# Mutating a minibinder against a DUF35 domain-containing protein

The target is a DUF35 domain-containing protein from Myxococcia.

Target sequence: MPANPLDTFTNQAVKVFGNEASREYQRRLKDDRTLCGTHCGSCGRTAFPPRDFCPDCFSGDCSWVAIGDGATLYAFTTQHRGLRFTAPDVIGVVNVPDVGLIVTPLSGRLDELEIGQAMKPEVVDINEKLSTHRFIPA

Starting binder: QWPFKTRNNKLFLKNFDPEIETLSPDVIRVKARVELIAGNGTYTVTIDGVYDVEDEDDIIYAIHFFYLIMYDRIALLFSPVEQ

Predicted complex (target, then binder):
Amino acid sequence: MPANPLDTFTNQAVKVFGNEASREYQRRLKDDRTLCGTHCGSCGRTAFPPRDFCPDCFSGDCSWVAIGDGATLYAFTTQHRGLRFTAPDVIGVVNVPDVGLIVTPLSGRLDELEIGQAMKPEVVDINEKLSTHRFIPA
Amino acid sequence: QWPFKTRNNKLFLKNFDPEIETLSPDVIRVKARVELIAGNGTYTVTIDGVYDVEDEDDIIYAIHFFYLIMYDRIALLFSPVEQ
């Protein structure tokens, strides 16, 4: 069991997502243009990233749902950083109803971002194989 | 508490490029040690994942999804604390 949040990250051996969740995340973005999380039928939590098990109660009763409506900007950085395979972008934190805080790339000029402003998800096509998400001013 | 103001409290992510190791033809390990500089301090998040992969597309998807997991763990540092 994790002792505190900082310690819980040092030994995460994730045997699986088995890539099934990552493939479905990609399919939903590419085909449905939808950012999804997973809703746990046992405890009612909606989690992001989507998973085939609930991160809170470990139930396998998870279903994929669209997320991002009602998001608001919680924090952002002046830093432009790219993930592997992506162009650099501003990194920030949005508060998404029913999900909680999500660290995510943002789109927008730093001068235009204000804490608390409405945000919405956007699908970004990196190449023919890979899509991702970011949040932009609503 | 994690009160951020954009202009006075910068948020920086360092060293978040993952290291990737092939454990077998069908399994990779993805590791990252991420430094977050925010508000009143520097915080470190270390993430270590193991993924089954069947082809090159699966490798790309696993690495990208690893970033999403990494970001989710970083988000815990923004949750309210008792202090």

All structures and binding outcomes here are computed predictions, not measurements.

## Trial 1: L13->S, I69->Y

Binder L13, on strand 2, touches target I91 and makes a backbone hydrogen bond to Q79, while the binder's helical I69 meets target P49. The variant scores far below the start and has no reliable predicted placement. Lost hydrophobic contact or crowding by tyrosine could be responsible.

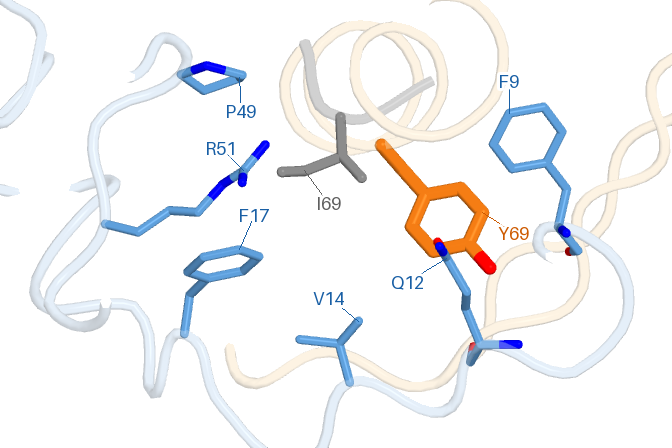
I69->Y overlaid on the earlier pose, with the old side chain gray, the new one orange, and target residues including F17, P49 and R51 blue. The close-ups each come from a single predicted structure, whose polar contacts are dashed; the text goes by what most predictions agree on, which may be fewer bonds.

## Trial 2: F12->H, Y61->M, Y67->F, A75->I

Binder F12 touches target Q79, and binder A75 target L101. The two tyrosines hydrogen-bond to the target backbone, Y61 at K129 and Y67 at R84. This set ranks far lower than the start, and its docking is uncertain. Removing both hydroxyls may contribute.

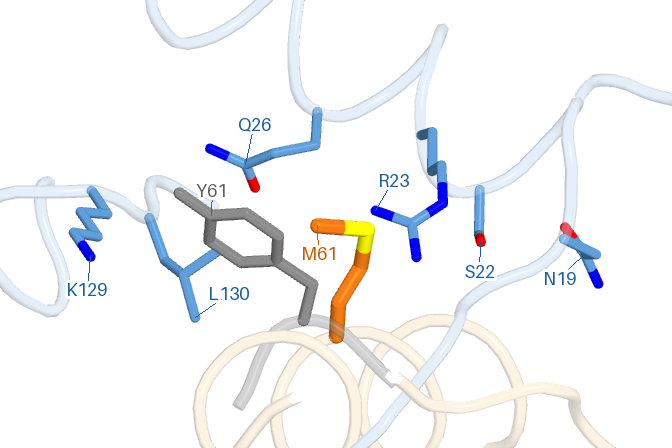
Y61->M near target R23, Q26 and K129.

## Trial 3: D48->Y, V50->S, I60->K, F78->Y

Binder D48 and V50, on strand 5, graze target V14 and V16. On the binder helix, I60 rests against target F85 and L130, and F78 against target Y74, V93 and V103. The result scores below the start, without a dependable pose. Both hydrophobic patches may resist added polarity.

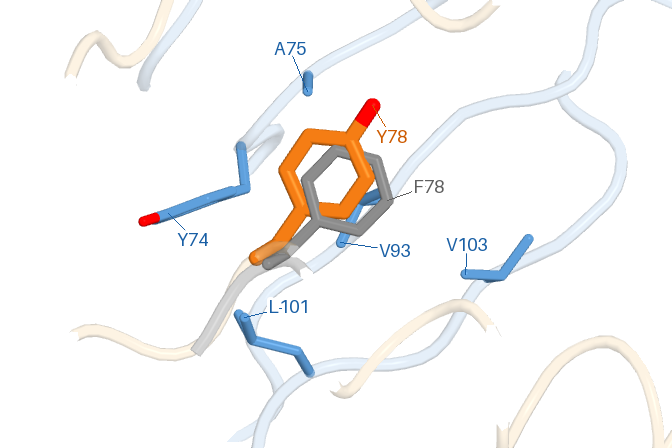
F78->Y among target Y74, V93 and V103.

## Trial 4: F12->I, I20->L, H64->L, L68->D

Binder F12 meets target Q79, and binder I20 brushes target R84. Binder H64 hydrogen-bonds to target T132, and both it and L68 lean on target Y25. The variant ranks lower than the start.

In a shifted pose, binder I12 loses contact and L20 reaches target F85. Binder L64 lies against target Y25, F48 and P49, while D68 keeps only P49. The lost hydrogen bond and a charge beside nonpolar rings are plausible costs.

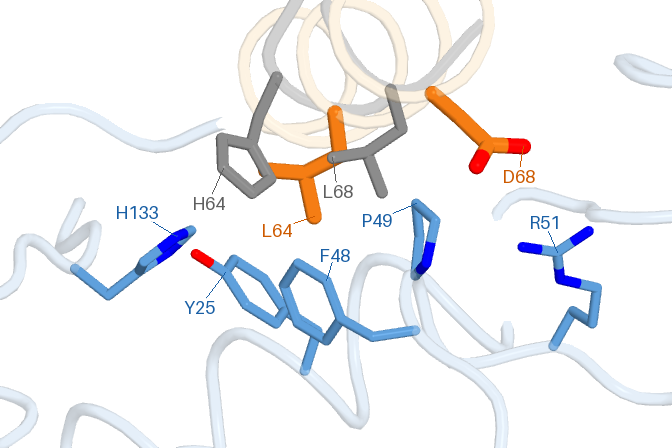
H64->L and L68->D near target Y25, F48 and P49, with the old binder overlaid on the new pose.

## Trial 5: L11->N, I20->K, V45->F, D48->G

Binder L11 sits against target T77 and makes a backbone hydrogen bond to it. Binder I20 and D48 skim target R84 and V14, and binder V45 has no steady partner. The set scores far below the start and cannot be placed reliably. Glycine and a bulky ring might disturb strand 5.

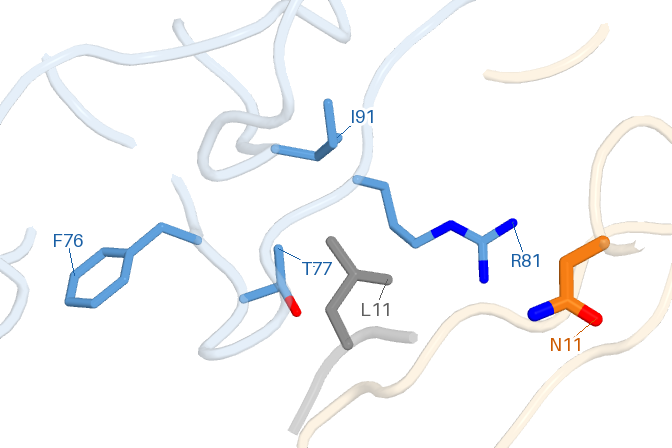
L11->N overlaid on the earlier pose, near target F76, T77 and I91.

## Trial 6: F65->L, Y71->H

On the binder helix, F65 spans target A21, S22, Y25, P49 and P50, while Y71 touches target L83 and V103. The pair ranks far lower than the start. No trustworthy pose emerges, so contacts cannot explain the drop.

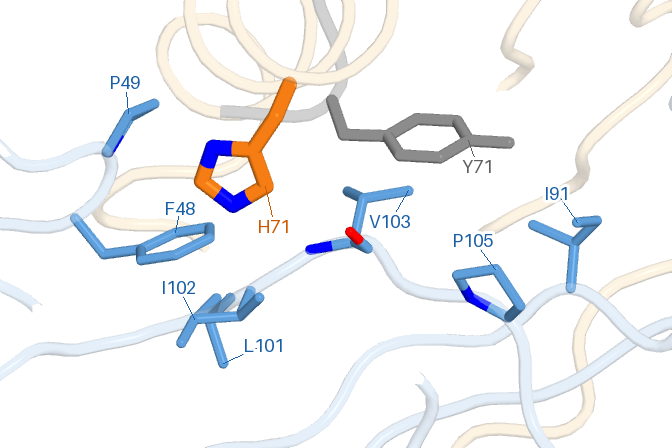
Y71->H near target F48, L101 and V103.

## Trial 7: D52->T, F65->D

Binder D52, on strand 5, makes a backbone hydrogen bond to target N19, and binder F65 covers the patch around target S22. This pair scores above the start and becomes the current lead.

Binder D65 hydrogen-bonds to target S22, and T52 grazes target F17. The binder shifts, giving up strand 2 contacts with target T77 and Q79. Instead, strand 1 lays F4 against target F76 and T77, and binder K5 pairs backbones with F76. This pairing may explain the gain, though neither mutation is tested alone.

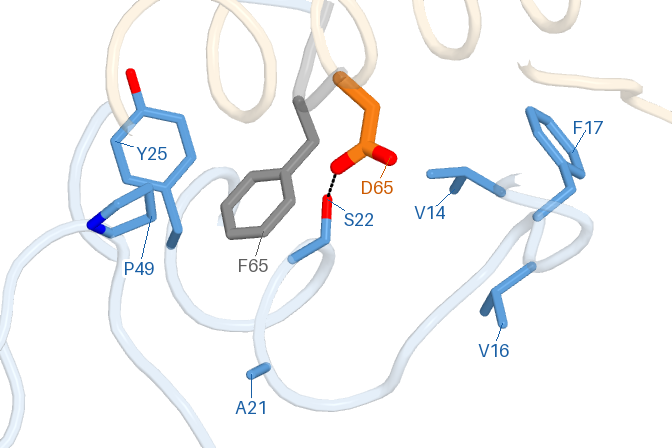
F65->D beside target S22, Y25 and P49.

## Trial 8: R7->E, Y43->N, I63->M, F78->K

Binder R7, Y43, I63 and F78 touch target I115, N4, F85 and V93, respectively. The variant ranks far lower than the current lead. The pose moves, and although binder M63 meets target R84 and F85, the other three new residues make no steady contact. Lysine probably suits the nonpolar V93 site poorly.

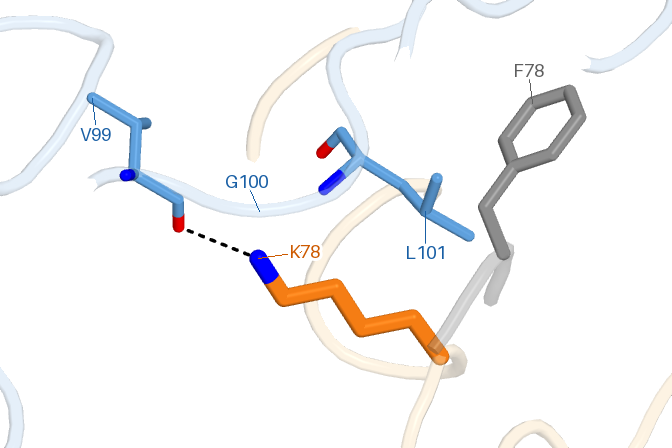
F78->K near target V99, G100 and L101, with the old binder overlaid on the new pose.

## Trial 9: V50->R, L68->D

Binder V50 skims target V14 and K15, and binder L68 rests on target Y25. Together the mutations score far below the current lead, leaving the docking unresolved. Aspartate is probably a poor replacement for leucine against an aromatic ring, though arginine may also hurt.

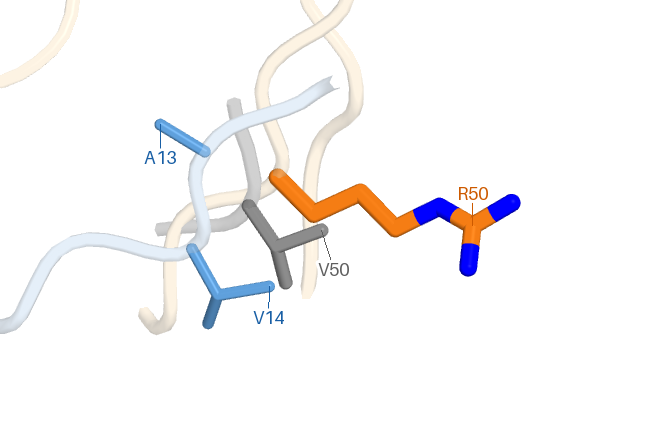
V50->R beside target A13 and V14.

## Trial 10: I63->V, D72->Y, F78->W, E82->N

Along the binder helix, I63, F78 and E82 contact target F85, V93 and Y74. Binder D72 touches target P49 and forms a salt bridge with R51. The set ranks far lower than the current lead and lacks a credible pose. Two larger aromatics may crowd the interface.

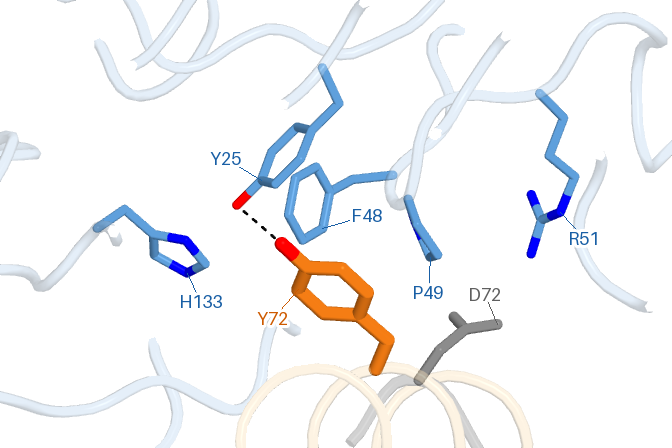
D72->Y near target F48, P49 and R51.

## Trial 11: Y61->E, L68->D

Binder Y61 now hydrogen-bonds to target S22 and the R23 backbone, and also touches F17, G18, Q26 and L130. Binder L68 meets target Y25. The variant scores far below the current lead, with no clear placement. Suspicion falls on L68->D, which also appears in two earlier losses.

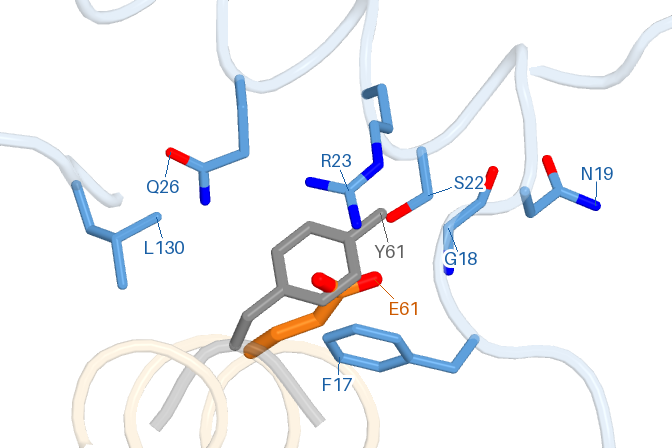
Y61->E overlaid on the earlier pose, near target S22, R23 and Q26.

## Trial 12: P3->Y, Y71->V

Binder P3, on strand 1, pairs backbones with target T78 and touches Q79. Binder Y71 contacts target L83 and V103. Against the current lead, this ranks far lower, and its pose is uncertain. Replacing proline may unsettle the pairing, and beta-branched valine tends to suit helices poorly.

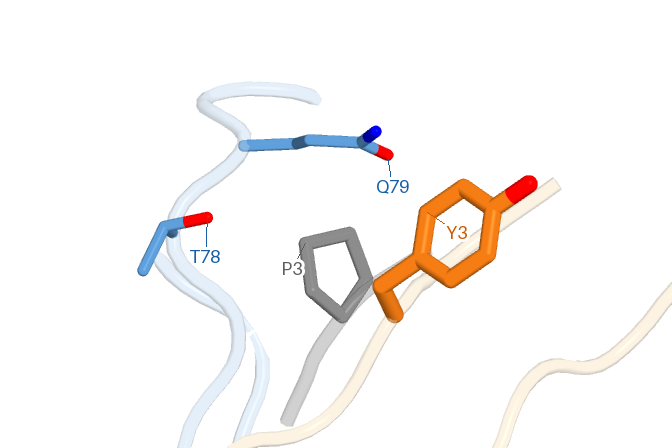
P3->Y beside target T78 and Q79.

## Trial 13: Y61->E, Y71->G, D72->N, S79->E

All four sit on the binder helix. Y61 lies across target S22 and R23, Y71 meets target L83 and V103, D72 pairs with target R51, and S79 brushes target L101. The variant scores far above the current lead and replaces it.

Binder E61 keeps the hydrogen bond to target S22 and the L130 contact, and adds a salt bridge to R23. Binder N72 trades its salt bridge for a hydrogen bond to the target F48 backbone. Binder E79 rests on target L101, G71 only grazes target V103, and L68 regains target P49.

Better polar pairing may help, and glycine may let the helix settle, but no mutation is isolated. Y61->E is evidently acceptable here, which adds to the case against L68->D in trial 11.

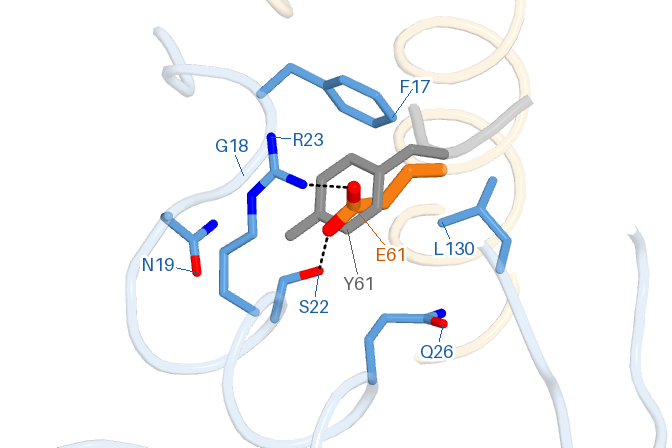
Y61->E among target S22, R23 and L130.

## Trial 14: I20->V, T52->D, I60->V, D65->N

Binder I20 touches target R84, and binder I60 meets target F85 and L130. Binder D65 now only brushes target S22, while T52 has no steady partner. The set ranks far lower than the current lead, with no reliable docking. Shortening both isoleucines may loosen the fit, though the relocated charge could also matter.

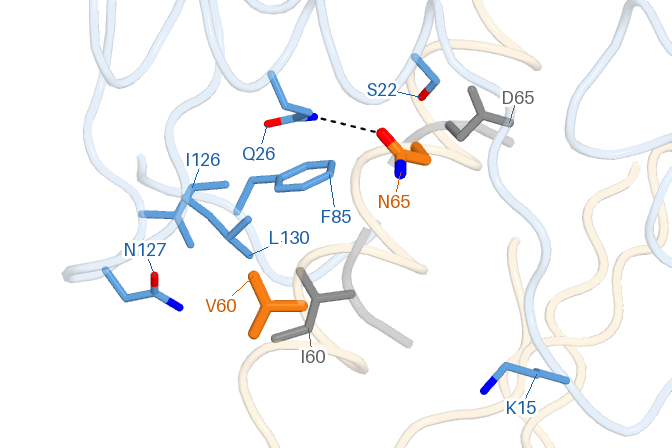
I60->V and D65->N with target S22, F85 and L130.

## Trial 15: T6->S, V50->R

Binder T6, in a loop, touches target A75, and binder V50 skims target K15. The pair scores below the current lead.

Binder S6 loses contact, while R50 pairs backbones with target V16. As the pose shifts, binder N9 engages target Y74 through F76, but binder W2 leaves target T77, R81 and I91. Losing the tryptophan's contacts may outweigh the new hydrogen bonds.

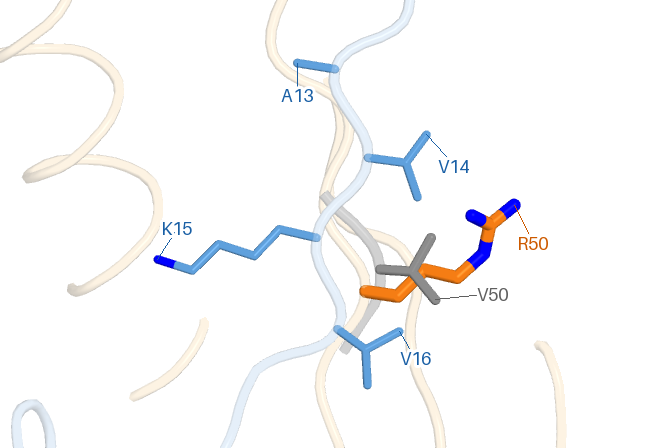
V50->R alongside target V14, K15 and V16.

## Trial 16: F16->I, T44->F, D48->Q, I60->F

Binder F16 and T44 lightly contact target L83 and D7, binder D48 has no steady partner, and I60 sits against target F85 and L130. The result ranks far lower than the current lead.

The binder shifts, and its F44 and Q48 reach target P5 and T10. Binder I16 makes no steady contact, and F60 only skims target N127 and L130, suggesting that the ring fits isoleucine's site poorly.

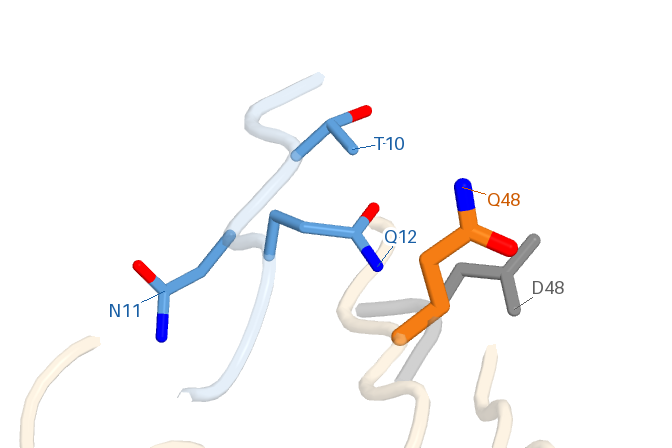
D48->Q near target T10, N11 and Q12.

## Trial 17: K5->S, D17->S, D65->Y, L68->N

Binder K5 pairs with target F76, and binder D17 forms a salt bridge with target R81. Binder D65 grazes target S22, while L68 covers target Y25, F48 and P49. This set scores far below the current lead, and its placement is unclear. Removing the salt bridge and the leucine's nonpolar surface may both contribute.

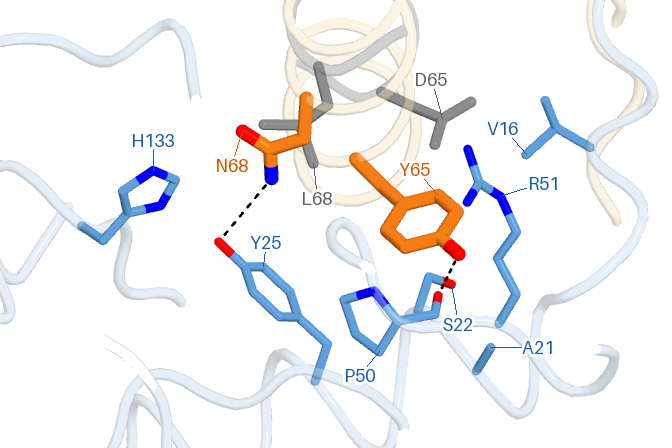
L68->N and D65->Y near target S22, Y25 and P50.

## The final design

The best design comes from trial 13 and ranks far higher than the start, with a confidently predicted interface. It carries D52->T, Y61->E, F65->D, Y71->G, D72->N and S79->E.

Final sequence: QWPFKTRNNKLFLKNFDPEIETLSPDVIRVKARVELIAGNGTYTVTIDGVYTVEDEDDIIEAIHDFYLIMGNRIALLFEPVEQ

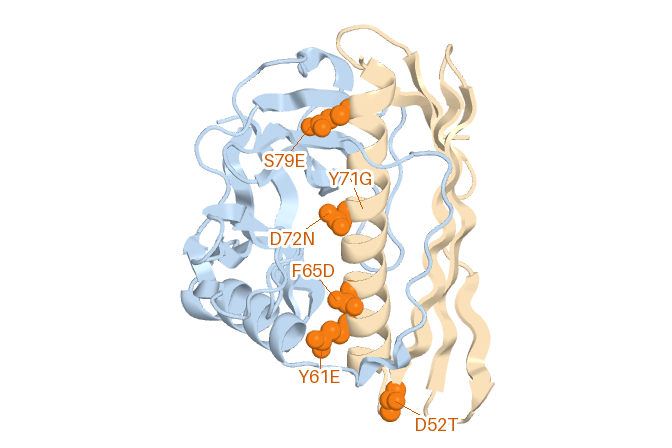
The final complex, with the target pale blue, the binder pale orange and side chains that differ from the start as orange spheres.

## What this target wants from a binder

Every trial combines mutations, so preferences at single positions are inferences.

The predictions favor a helix with hydrophobic anchors. Binder I60, I63 and Y67 surround target F85, binder L68 covers target Y25, F48 and P49, and binder I74 and F78 meet target V103 and V93.

They also favor polar side chains with specific partners. Binder D58 and E61 pair with target R23, D57 with target K129, and the loop's D17 with target R81. Binder H64 and N72 hydrogen-bond to target T132 and the F48 backbone. Aspartate at binder position 65 and glycine at 71 both appear in gains, so neither site needs a ring.

Beside the helix, the favored pose pairs the backbone of binder P3 and K5 with target T78 and F76, while the binder's aromatic W2 and F4 cover target T77 and I91.

The predictions argue against aspartate or asparagine at binder position 68, arginine at 50, and the replacements tried for I60 (lysine, valine, phenylalanine) and F78 (tyrosine, lysine, tryptophan). Every variant carrying one of these ranks lower.